Biochemist: Our target is the small ribosomal subunit protein uS9 from a candidate-phylum bacterium, possibly a single domain of it. The surface the binder covers is mixed: a greasy patch of isoleucines and aromatics, with acidic and basic residues around it, spread over helices and loops. The binder is a minibinder of 66 residues whose helices 1 and 2 both face this surface. All structures here are models, and the effect of every edit was worked out by comparing a structure prediction model's interface scores, not by experiment.

Target sequence: MKAVQPVEKPEEKRDYIYAVGRRKSAVARVRLFTEGTGSFTVNKKSVEAYFSTFESQKIAREALEKIEAKGIYDVSAYVKGGGVAGQADAVRLGIARALVKFNEDFRKPMRASGFLTRDPRVKERKKPGLKRARRAPQFSKR
Starting binder, the first reference: EDEDFTIEERRRMARIANRIAQRVVAERKREAARQGPMSSEEAVALFMRTYRAARRLLRRLLRALR

Predicted structure:
């Protein structure tokens, strides 16, 4: 018997739409495959295996369920940081963003449900123009 | 349902159904520009309804070819 390495063709190229969702310290890197069969994984585990609570599982699926896409698209999410609830929110935002990239008609339903809210927190540092006046460009303190 | 088909067959059906649904919605938007705008909710519903109908038809055709 000879140890012959299987001749492997190049990876199949699955088109996907990439998006990132963030919530507090949690970051979710989401790949949405529109030629899918309903698979949903988080960190290479099923969404049910990764999120132990029903509430987090529900939150992670909400964007797909809002447009009745259960069973249609595949999602592969990689999450890190934050707690479980933040990770579920981050996944939801990432999925919502990817859906809007795929089909702009999804934007209004996602926004109306609040799934596209990311962070109104702004970088105040960019326009110091006025502070005037003060010689020290302090941003918040001071 | 659904596992009478290989995963490759299911992905191919999904690709075709997506193209059909996108075309149907785009055509209806061109018609709606003459009749009045189509809301996002209507466009989503039409997309999904067309996608599902296309998937049902494709499954029947693929079974008939076996």
């Amino acid at each position: 018997m000879k140890a012959v390495q299987p001749v492997e063709k190049p990876e199949e190229k699955r088109d996907y739409i990439y998006a990132v969702g963030r919530r507090k310290s949690a970051v979710a890197r989401v790949r949405l495959f529109t030629e899918g069969t309903g698979s949903f994984t988080v960190n290479k585990k099923s969404v049910e295996a990764y999120f132990s609570t029903f509430e987090s599982q529900k939150i992670a699926r909400e964007a797909l369920e809002k447009i009745e896409a259960k069973g249609i698209y595949d999602v592969s999410a990689y999450v890190k940081g934050g707690g479980v609830a933040g990770q579920a929110d981050a996944v939801r935002l990432g999925i919502a963003r990817a859906l809007v990239k795929f089909n702009e008609d999804f934007r209004k339903p996602m926004r109306a449900s609040g799934f596209l809210t990311r962070d109104p927190r702004v970088k105040e540092r960019k326009k110091p123009g006025l502070k005037r006046a003060r010689r020290a460009p302090q941003f918040s303190k001071r | 349902e659904d596992e009478d088909f290989t995963i490759e067959e299911r992905r191919r059906m999904a690709r075709i159904a997506n193209r059909i649904a996108q075309r149907v919605v785009a055509e209806r938007k061109r018609e709606a520009a003459r009749q009045g705008p189509m809301s996002s909710e209507e466009a989503v519903a039409l997309f999904m309804r067309t996608y599902r109908a296309a998937r049902r038809l494709l499954r029947r055709l693929l079974r008939a070819l076996r």

Which binder residues make the starting contacts?

Structural biologist: On helix 1, Arg15 forms a salt bridge with target Glu35, Asn18 hydrogen-bonds to the backbone of target Thr34, and Lys29 pairs with target Asp105. On helix 2, Val44, Phe47 and Met48 cover the greasy patch, Tyr51 lies against target Ile72, and Arg52 hydrogen-bonds to the backbone of target Glu68.

Biochemist: Start with helix 1 and R28L, which swaps a charged side chain for a greasy one.

Structural biologist: It is predicted to be neutral, so the reference stays as it is. Neither Arg28 nor Leu28 has a steady contact with the target, which probably explains the small effect. Binder Phe47 also picks up target Phe106, without visible benefit.

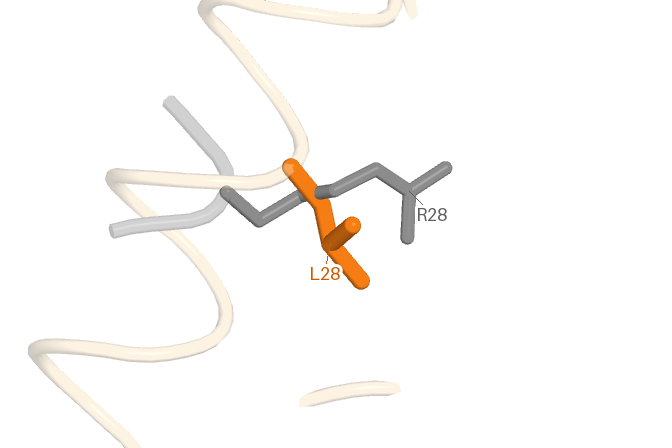
R28L on the binder, with the old side chain gray and the new one orange; target residues would be blue, but none is close enough to be drawn. These views use one predicted model apiece and draw its polar contacts as dashes; the text goes by what most predictions agree on, which may be fewer bonds.

Biochemist: On helix 2, what does R52Q do? It removes the charge but keeps a polar side chain.

Structural biologist: The modelled interaction gets weaker, and the edit is dropped. Arg52 hydrogen-bonds to the backbone of target Glu68; Gln52 loses that bond and rests on target Ile72 instead. The lost polar contact likely costs more than the new one returns.

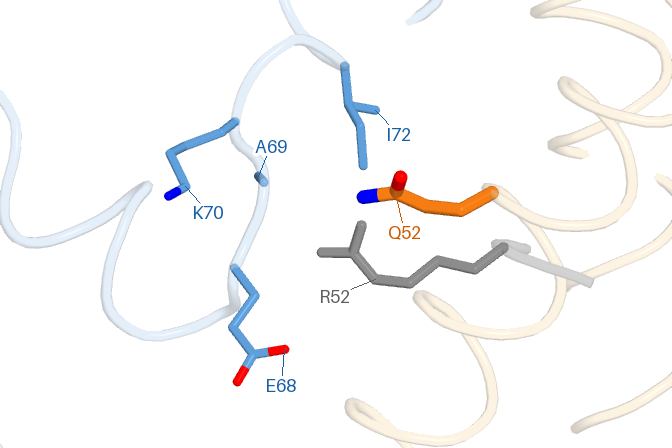
R52Q on the binder, beside target residues Glu68, Ala69, Lys70 and Ile72.

Biochemist: Near the start of helix 1, consider R10F, an aromatic in place of a positive charge.

Structural biologist: Computed binding goes down sharply, and the reference is unchanged. Arg10 lies against target Thr37. The model can't place the Phe10 variant with confidence, so no new contacts can be read. A large greasy ring may simply suit this polar spot poorly.

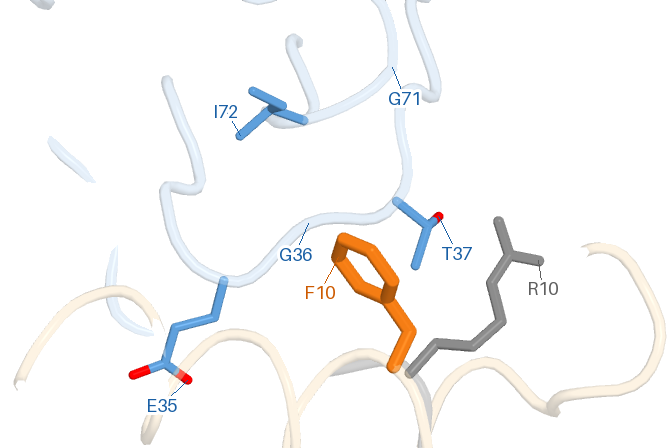
R10F on the binder, laid onto the earlier design's pose, near target residues Glu35, Gly36, Thr37, Gly71 and Ile72.

Biochemist: Now a pair: V25I on helix 1 and V44A on helix 2.

Structural biologist: Together they are predicted to be deleterious, and neither is kept. Val25 only grazes target Asp105, whereas Val44 sits against target Ile67, Asp105 and Phe106. Alanine offers less greasy surface there, a plausible cause, but the pair was not separated and its pose is uncertain.

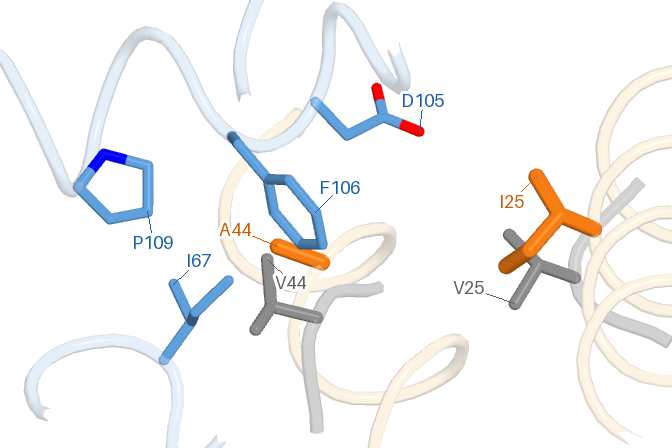
V44A and V25I on the binder, with target residues Ile67, Asp105, Phe106 and Pro109.

Biochemist: Next, three edits at once: R11L on helix 1, with S40G and M48L on helix 2.

Structural biologist: The predicted effect is strongly negative, so the reference stands. Arg11 lies close to target Arg14 despite their like charges, Ser40 touches target Lys108, and Met48 covers target Ile67, Tyr73 and Phe106. The variant has no trustworthy pose, and the contacts can't say which edit does the harm.

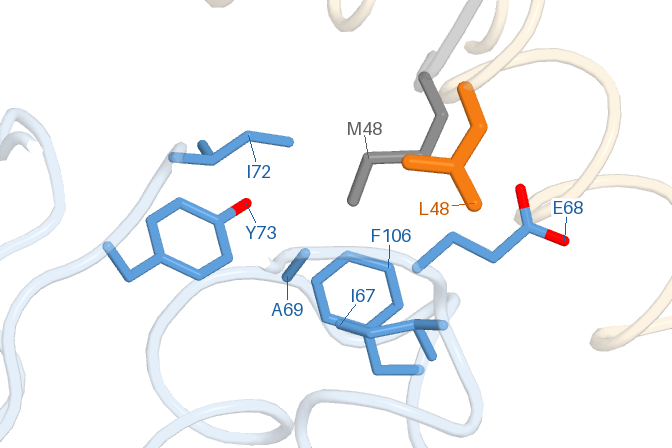
M48L on the binder, facing target residues Ile67, Glu68, Ala69, Ile72, Tyr73 and Phe106.

Biochemist: Further along helix 2, what about R55M, again a charge traded for a greasy side chain?

Structural biologist: This one is predicted to be beneficial, and the reference now carries Met55. The contacts don't explain why: Arg55 only brushes target Gly36, and Met55 has no steady target contact at all.

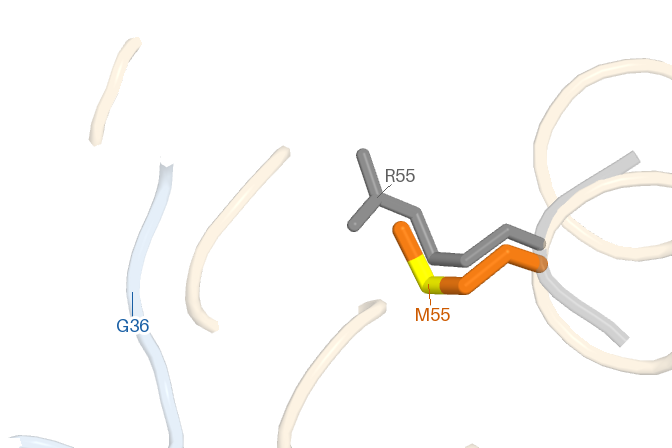
R55M on the binder, near target residue Gly36.

Biochemist: With Met55 in place, take two neighbors on helix 2: F47Y and M48F.

Structural biologist: Computed binding hardly moves, and the pair is not adopted. Tyr47 keeps Phe47's contact with target Phe102. Phe48 spreads from target Phe106 alone to Ile67, Ala69, Ile72 and Tyr73 as well, while binder Val44 loses target Ile67. That loss may offset part of the gain.

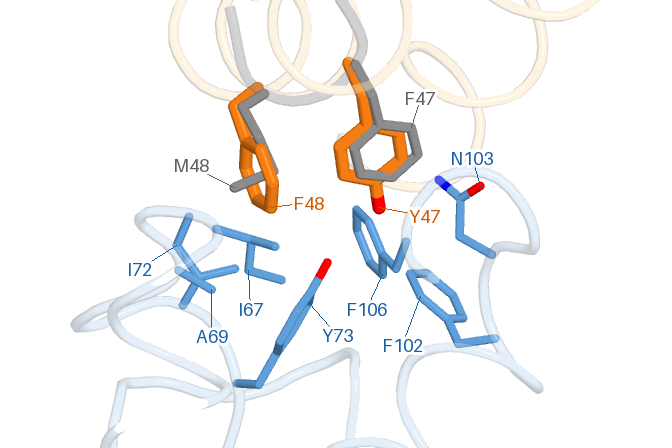
M48F and F47Y on the binder, with target residues Ile67, Ala69, Ile72, Tyr73, Phe102, Asn103 and Phe106.

Biochemist: F47Y returns, now with R15K on helix 1 and V44S on helix 2.

Structural biologist: The modelled interaction gets far weaker, and all three edits are discarded. Lys15 keeps the positive charge that Arg15 uses against target Glu35, but Ser44 puts a polar group where Val44 meets target Ile67 and Phe106. That mismatch is a reasonable suspect, though not an isolated one, and the pose is unreliable.

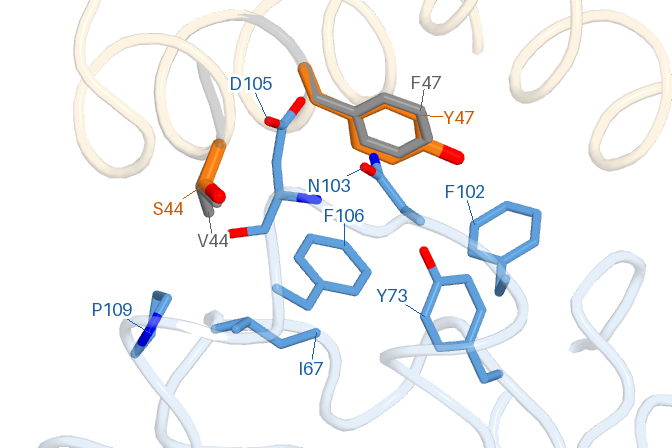
V44S and F47Y on the binder, laid onto the earlier design's pose, near target residues Ile67, Tyr73, Phe102, Asn103, Asp105, Phe106 and Pro109.

Biochemist: Another triple: N18H and R23E on helix 1, with R52H on helix 2.

Structural biologist: It is predicted to be strongly deleterious, and the reference holds. Asn18 gives up its hydrogen bond to the backbone of target Thr34, and His18 moves onto target Phe102, where binder Phe47 loses its place. Arg52 gives up its backbone hydrogen bond and salt bridge at target Glu68 for contact with Ile72. Position 23 has no steady contact either way. The lost polar contacts probably matter, but their shares are unknown.

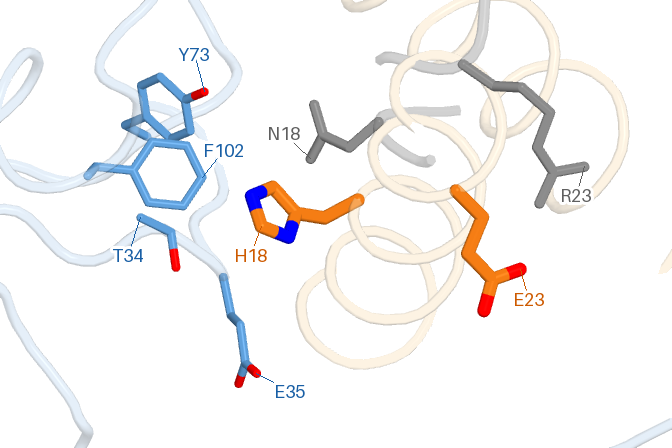
N18H and R23E on the binder, with target residues Thr34, Glu35, Tyr73 and Phe102.

Biochemist: What about V25A on helix 1 with F47M on helix 2?

Structural biologist: Computed binding drops a long way, and neither edit is carried forward. Met47 leaves target Phe102 for Phe106, and Ala25 loses Val25's slight touch on target Asp105. Binder Gln22 now reaches Phe102 and Ser40 reaches Asp105, yet these gains don't rescue the prediction. Losing the aromatic ring might contribute.

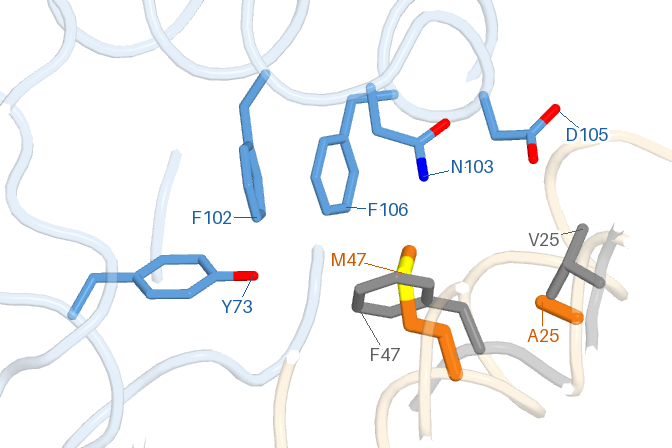
F47M and V25A on the binder, near target residues Tyr73, Phe102, Asn103, Asp105 and Phe106.

Biochemist: Consider R15M on helix 1 and V44L on helix 2.

Structural biologist: The predicted effect is heavily negative, so both are rejected. Met15 cannot form Arg15's salt bridge with target Glu35, a likely part of the loss. Leu44 is still greasy but bulkier than Val44. The model gives no dependable pose, so the two can't be told apart.

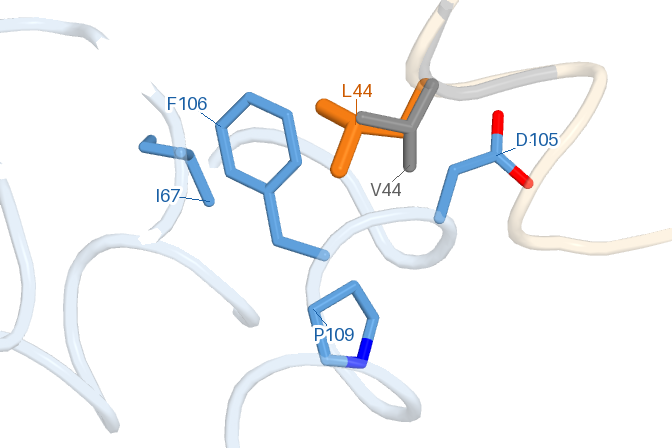
V44L on the binder, facing target residues Ile67, Asp105, Phe106 and Pro109.

Biochemist: Back on helix 1, there are R11H and Q22V.

Structural biologist: The pair is predicted to be much worse than the reference, which remains. Arg11 sits by target Arg14, and Gln22 just reaches target Phe102. Easing the like-charge contact at position 11 might seem helpful, but no benefit shows. The uncertain pose leaves the reason open.

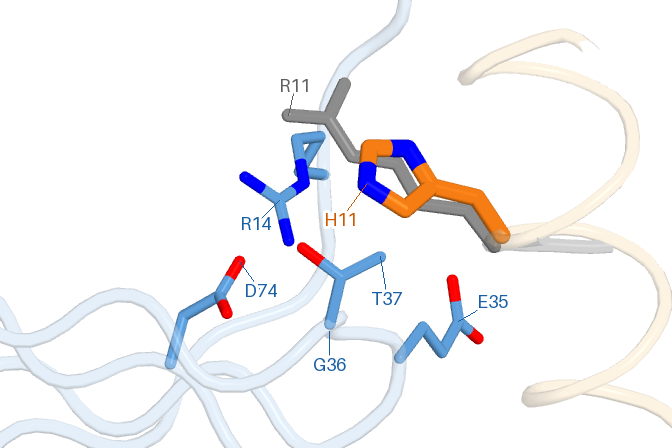
R11H on the binder, with target residues Arg14, Glu35, Gly36, Thr37 and Asp74.

Biochemist: Position 11 again, with R11F, plus Y51W on helix 2.

Structural biologist: Modelled binding falls steeply, and the edits go no further. Phe11 removes the charge beside target Arg14, while Trp51 enlarges the aromatic that Tyr51 lays on target Ile72. The variant isn't placed confidently, so the contacts don't assign the blame.

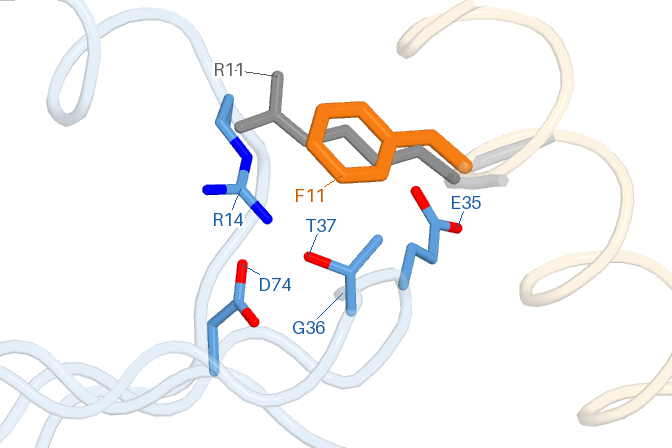
R11F on the binder, near target residues Arg14, Glu35, Gly36, Thr37 and Asp74.

Biochemist: Now M38L, in the loop before helix 2, and M48I, on helix 2.

Structural biologist: Together they are predicted to be beneficial, and both join the reference. Position 38 has no steady target contact before or after. Ile48 shifts from target Phe106 to Ile72, a greasy match for a greasy residue, and binder Arg52 gains a hydrogen bond to the backbone of target Lys70. Those changes fit the improvement, but the edits were not tested apart.

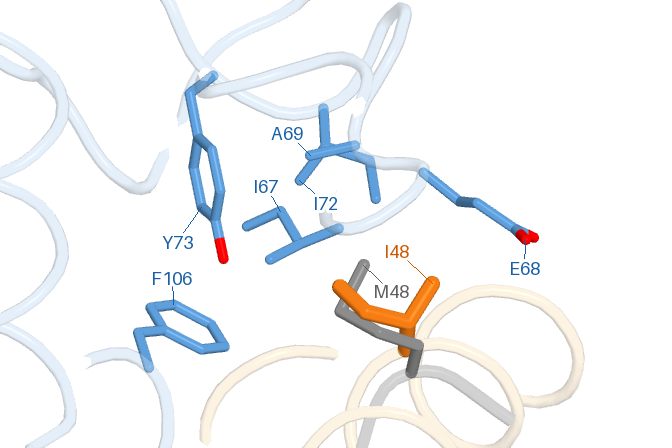
M48I on the binder, with target residues Ile67, Glu68, Ala69, Ile72, Tyr73 and Phe106.

Biochemist: Against that updated reference, try K29E on helix 1 and R52L on helix 2.

Structural biologist: The modelled interaction weakens greatly, and the pair is refused. Lys29 forms a salt bridge with target Asp105, so Glu29 would set negative against negative. Leu52 can't make Arg52's hydrogen bonds to the backbone of target Glu68 and Lys70. Either could hurt, and no confident placement settles it.

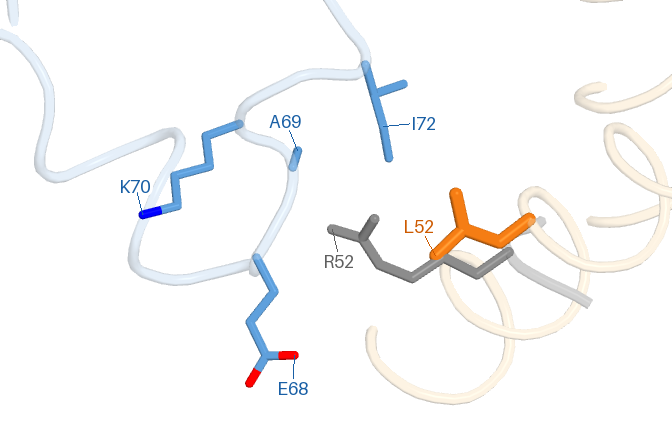
R52L on the binder, beside target residues Glu68, Ala69, Lys70 and Ile72.

Biochemist: Position 10 comes up again, this time as R10L alone.

Structural biologist: It is predicted to be strongly deleterious, and Arg10 stays. Arg10's contact with target Thr37 can't be traced in the variant, whose pose is unsure. As with Phe10, a greasy side chain seems unsuited here, aromatic or not.

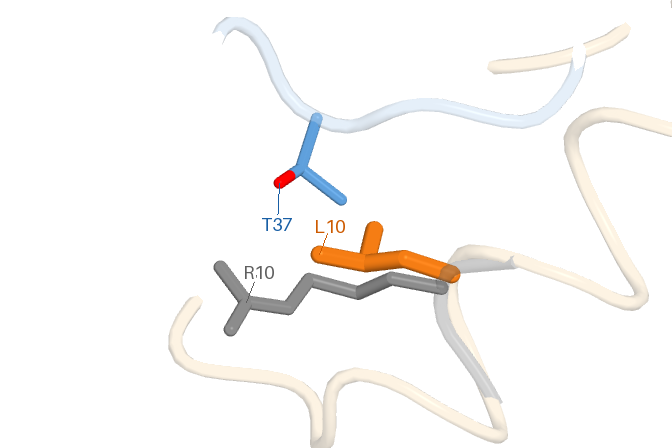
R10L on the binder, laid onto the earlier design's pose, near target residue Thr37.

Biochemist: And S40F by itself, at the start of helix 2?

Structural biologist: Computed binding goes down by a large margin, so Ser40 is retained. Phe40 still touches target Lys108, and binder Phe47 even gains target Phe106. The contacts therefore don't account for the loss; a bulky greasy ring beside a charged lysine may be a poor fit.

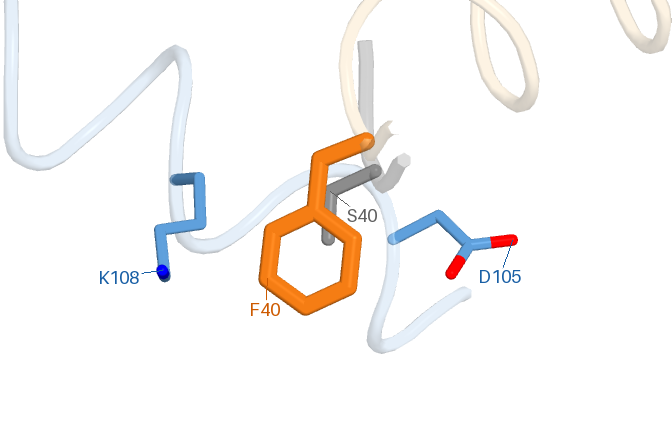
S40F on the binder, with target residues Asp105 and Lys108.

Biochemist: Next come I7P and R23E on helix 1, with F47N on helix 2.

Structural biologist: The predicted effect is positive, and all three enter the reference. Pro7 gains contact with target Pro6 and Glu8, where Ile7 had no steady one. Asn47 gives up target Phe102 and only skims Asn103, and binder Arg11 no longer leans on target Arg14. Position 23 still has no steady contact. The new contacts at Pro7 may help, but the credit can't be divided.

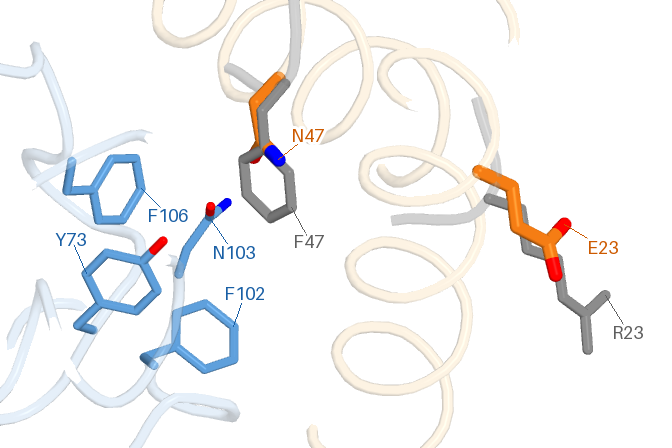
F47N and R23E on the binder, near target residues Tyr73, Phe102, Asn103 and Phe106.

Biochemist: On top of those, consider P7N on helix 1, with S40R and A43Q on helix 2.

Structural biologist: Together they are predicted to be severely deleterious, and the reference keeps Pro7, Ser40 and Ala43. Arg40 would bring a positive charge towards target Lys108, a likely source of repulsion. Pro7's contacts and Ala43's touch on target Asp105 are also put at risk, but the pose is too uncertain to apportion the damage.

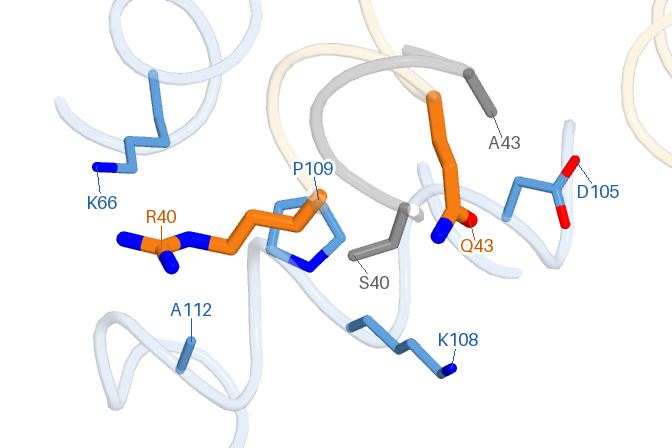
S40R and A43Q on the binder, facing target residues Lys66, Asp105, Lys108, Pro109 and Ala112.

Biochemist: So which design finishes as the overall best?

Structural biologist: The one carrying R55M, M38L, M48I, I7P, R23E and F47N. It is predicted to be far better than the start. In its model, Arg11 also forms a salt bridge with target Glu8.

Final binder: EDEDFTPEERRRMARIANRIAQEVVAERKREAARQGPLSSEEAVALNIRTYRAAMRLLRRLLRALR

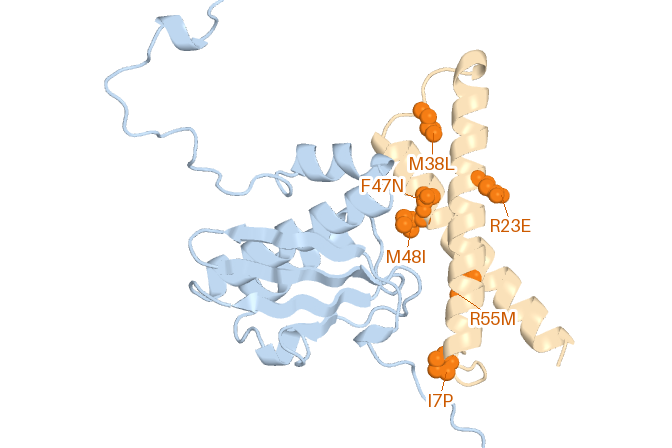
The whole final complex, with the target pale blue, the binder pale orange, and the side chains that differ from the start shown as orange spheres.

Biochemist: What, then, does this target want from a binder?

Structural biologist: The predictions favor polar and charged anchors around a compact greasy center. The clearest lessons come from single edits: keep arginine at 10, since Phe and Leu both fail badly in the model; keep arginine at 52, where Gln alone is worse; and keep serine at 40, where Phe alone is much worse.

The predictions also favor positive charge at 15 and 29, facing target Glu35 and Asp105, and asparagine at 18, though those positions changed only alongside others. The same doubt covers Arg11, whose Leu, His and Phe versions all sit in poor combinations.

For the greasy center, valine at 44 outlasts Ala, Ser and Leu, and isoleucine at 48 suits target Ile72, again judged from combinations. Position 47 is less clear: Asn appears in the best design, so an aromatic there isn't essential. Pro7 looks useful, but was never tested alone.

Biochemist: And what should a designer avoid?

Structural biologist: Avoid greasy replacements at 10, bulk at 40, and loss of arginine at 52. Be wary of reversing the charge at 29. Positions without steady target contact, such as 28 and 55, tolerate a greasy side chain in the model, and at 55 it even helps, for reasons the contacts don't reveal.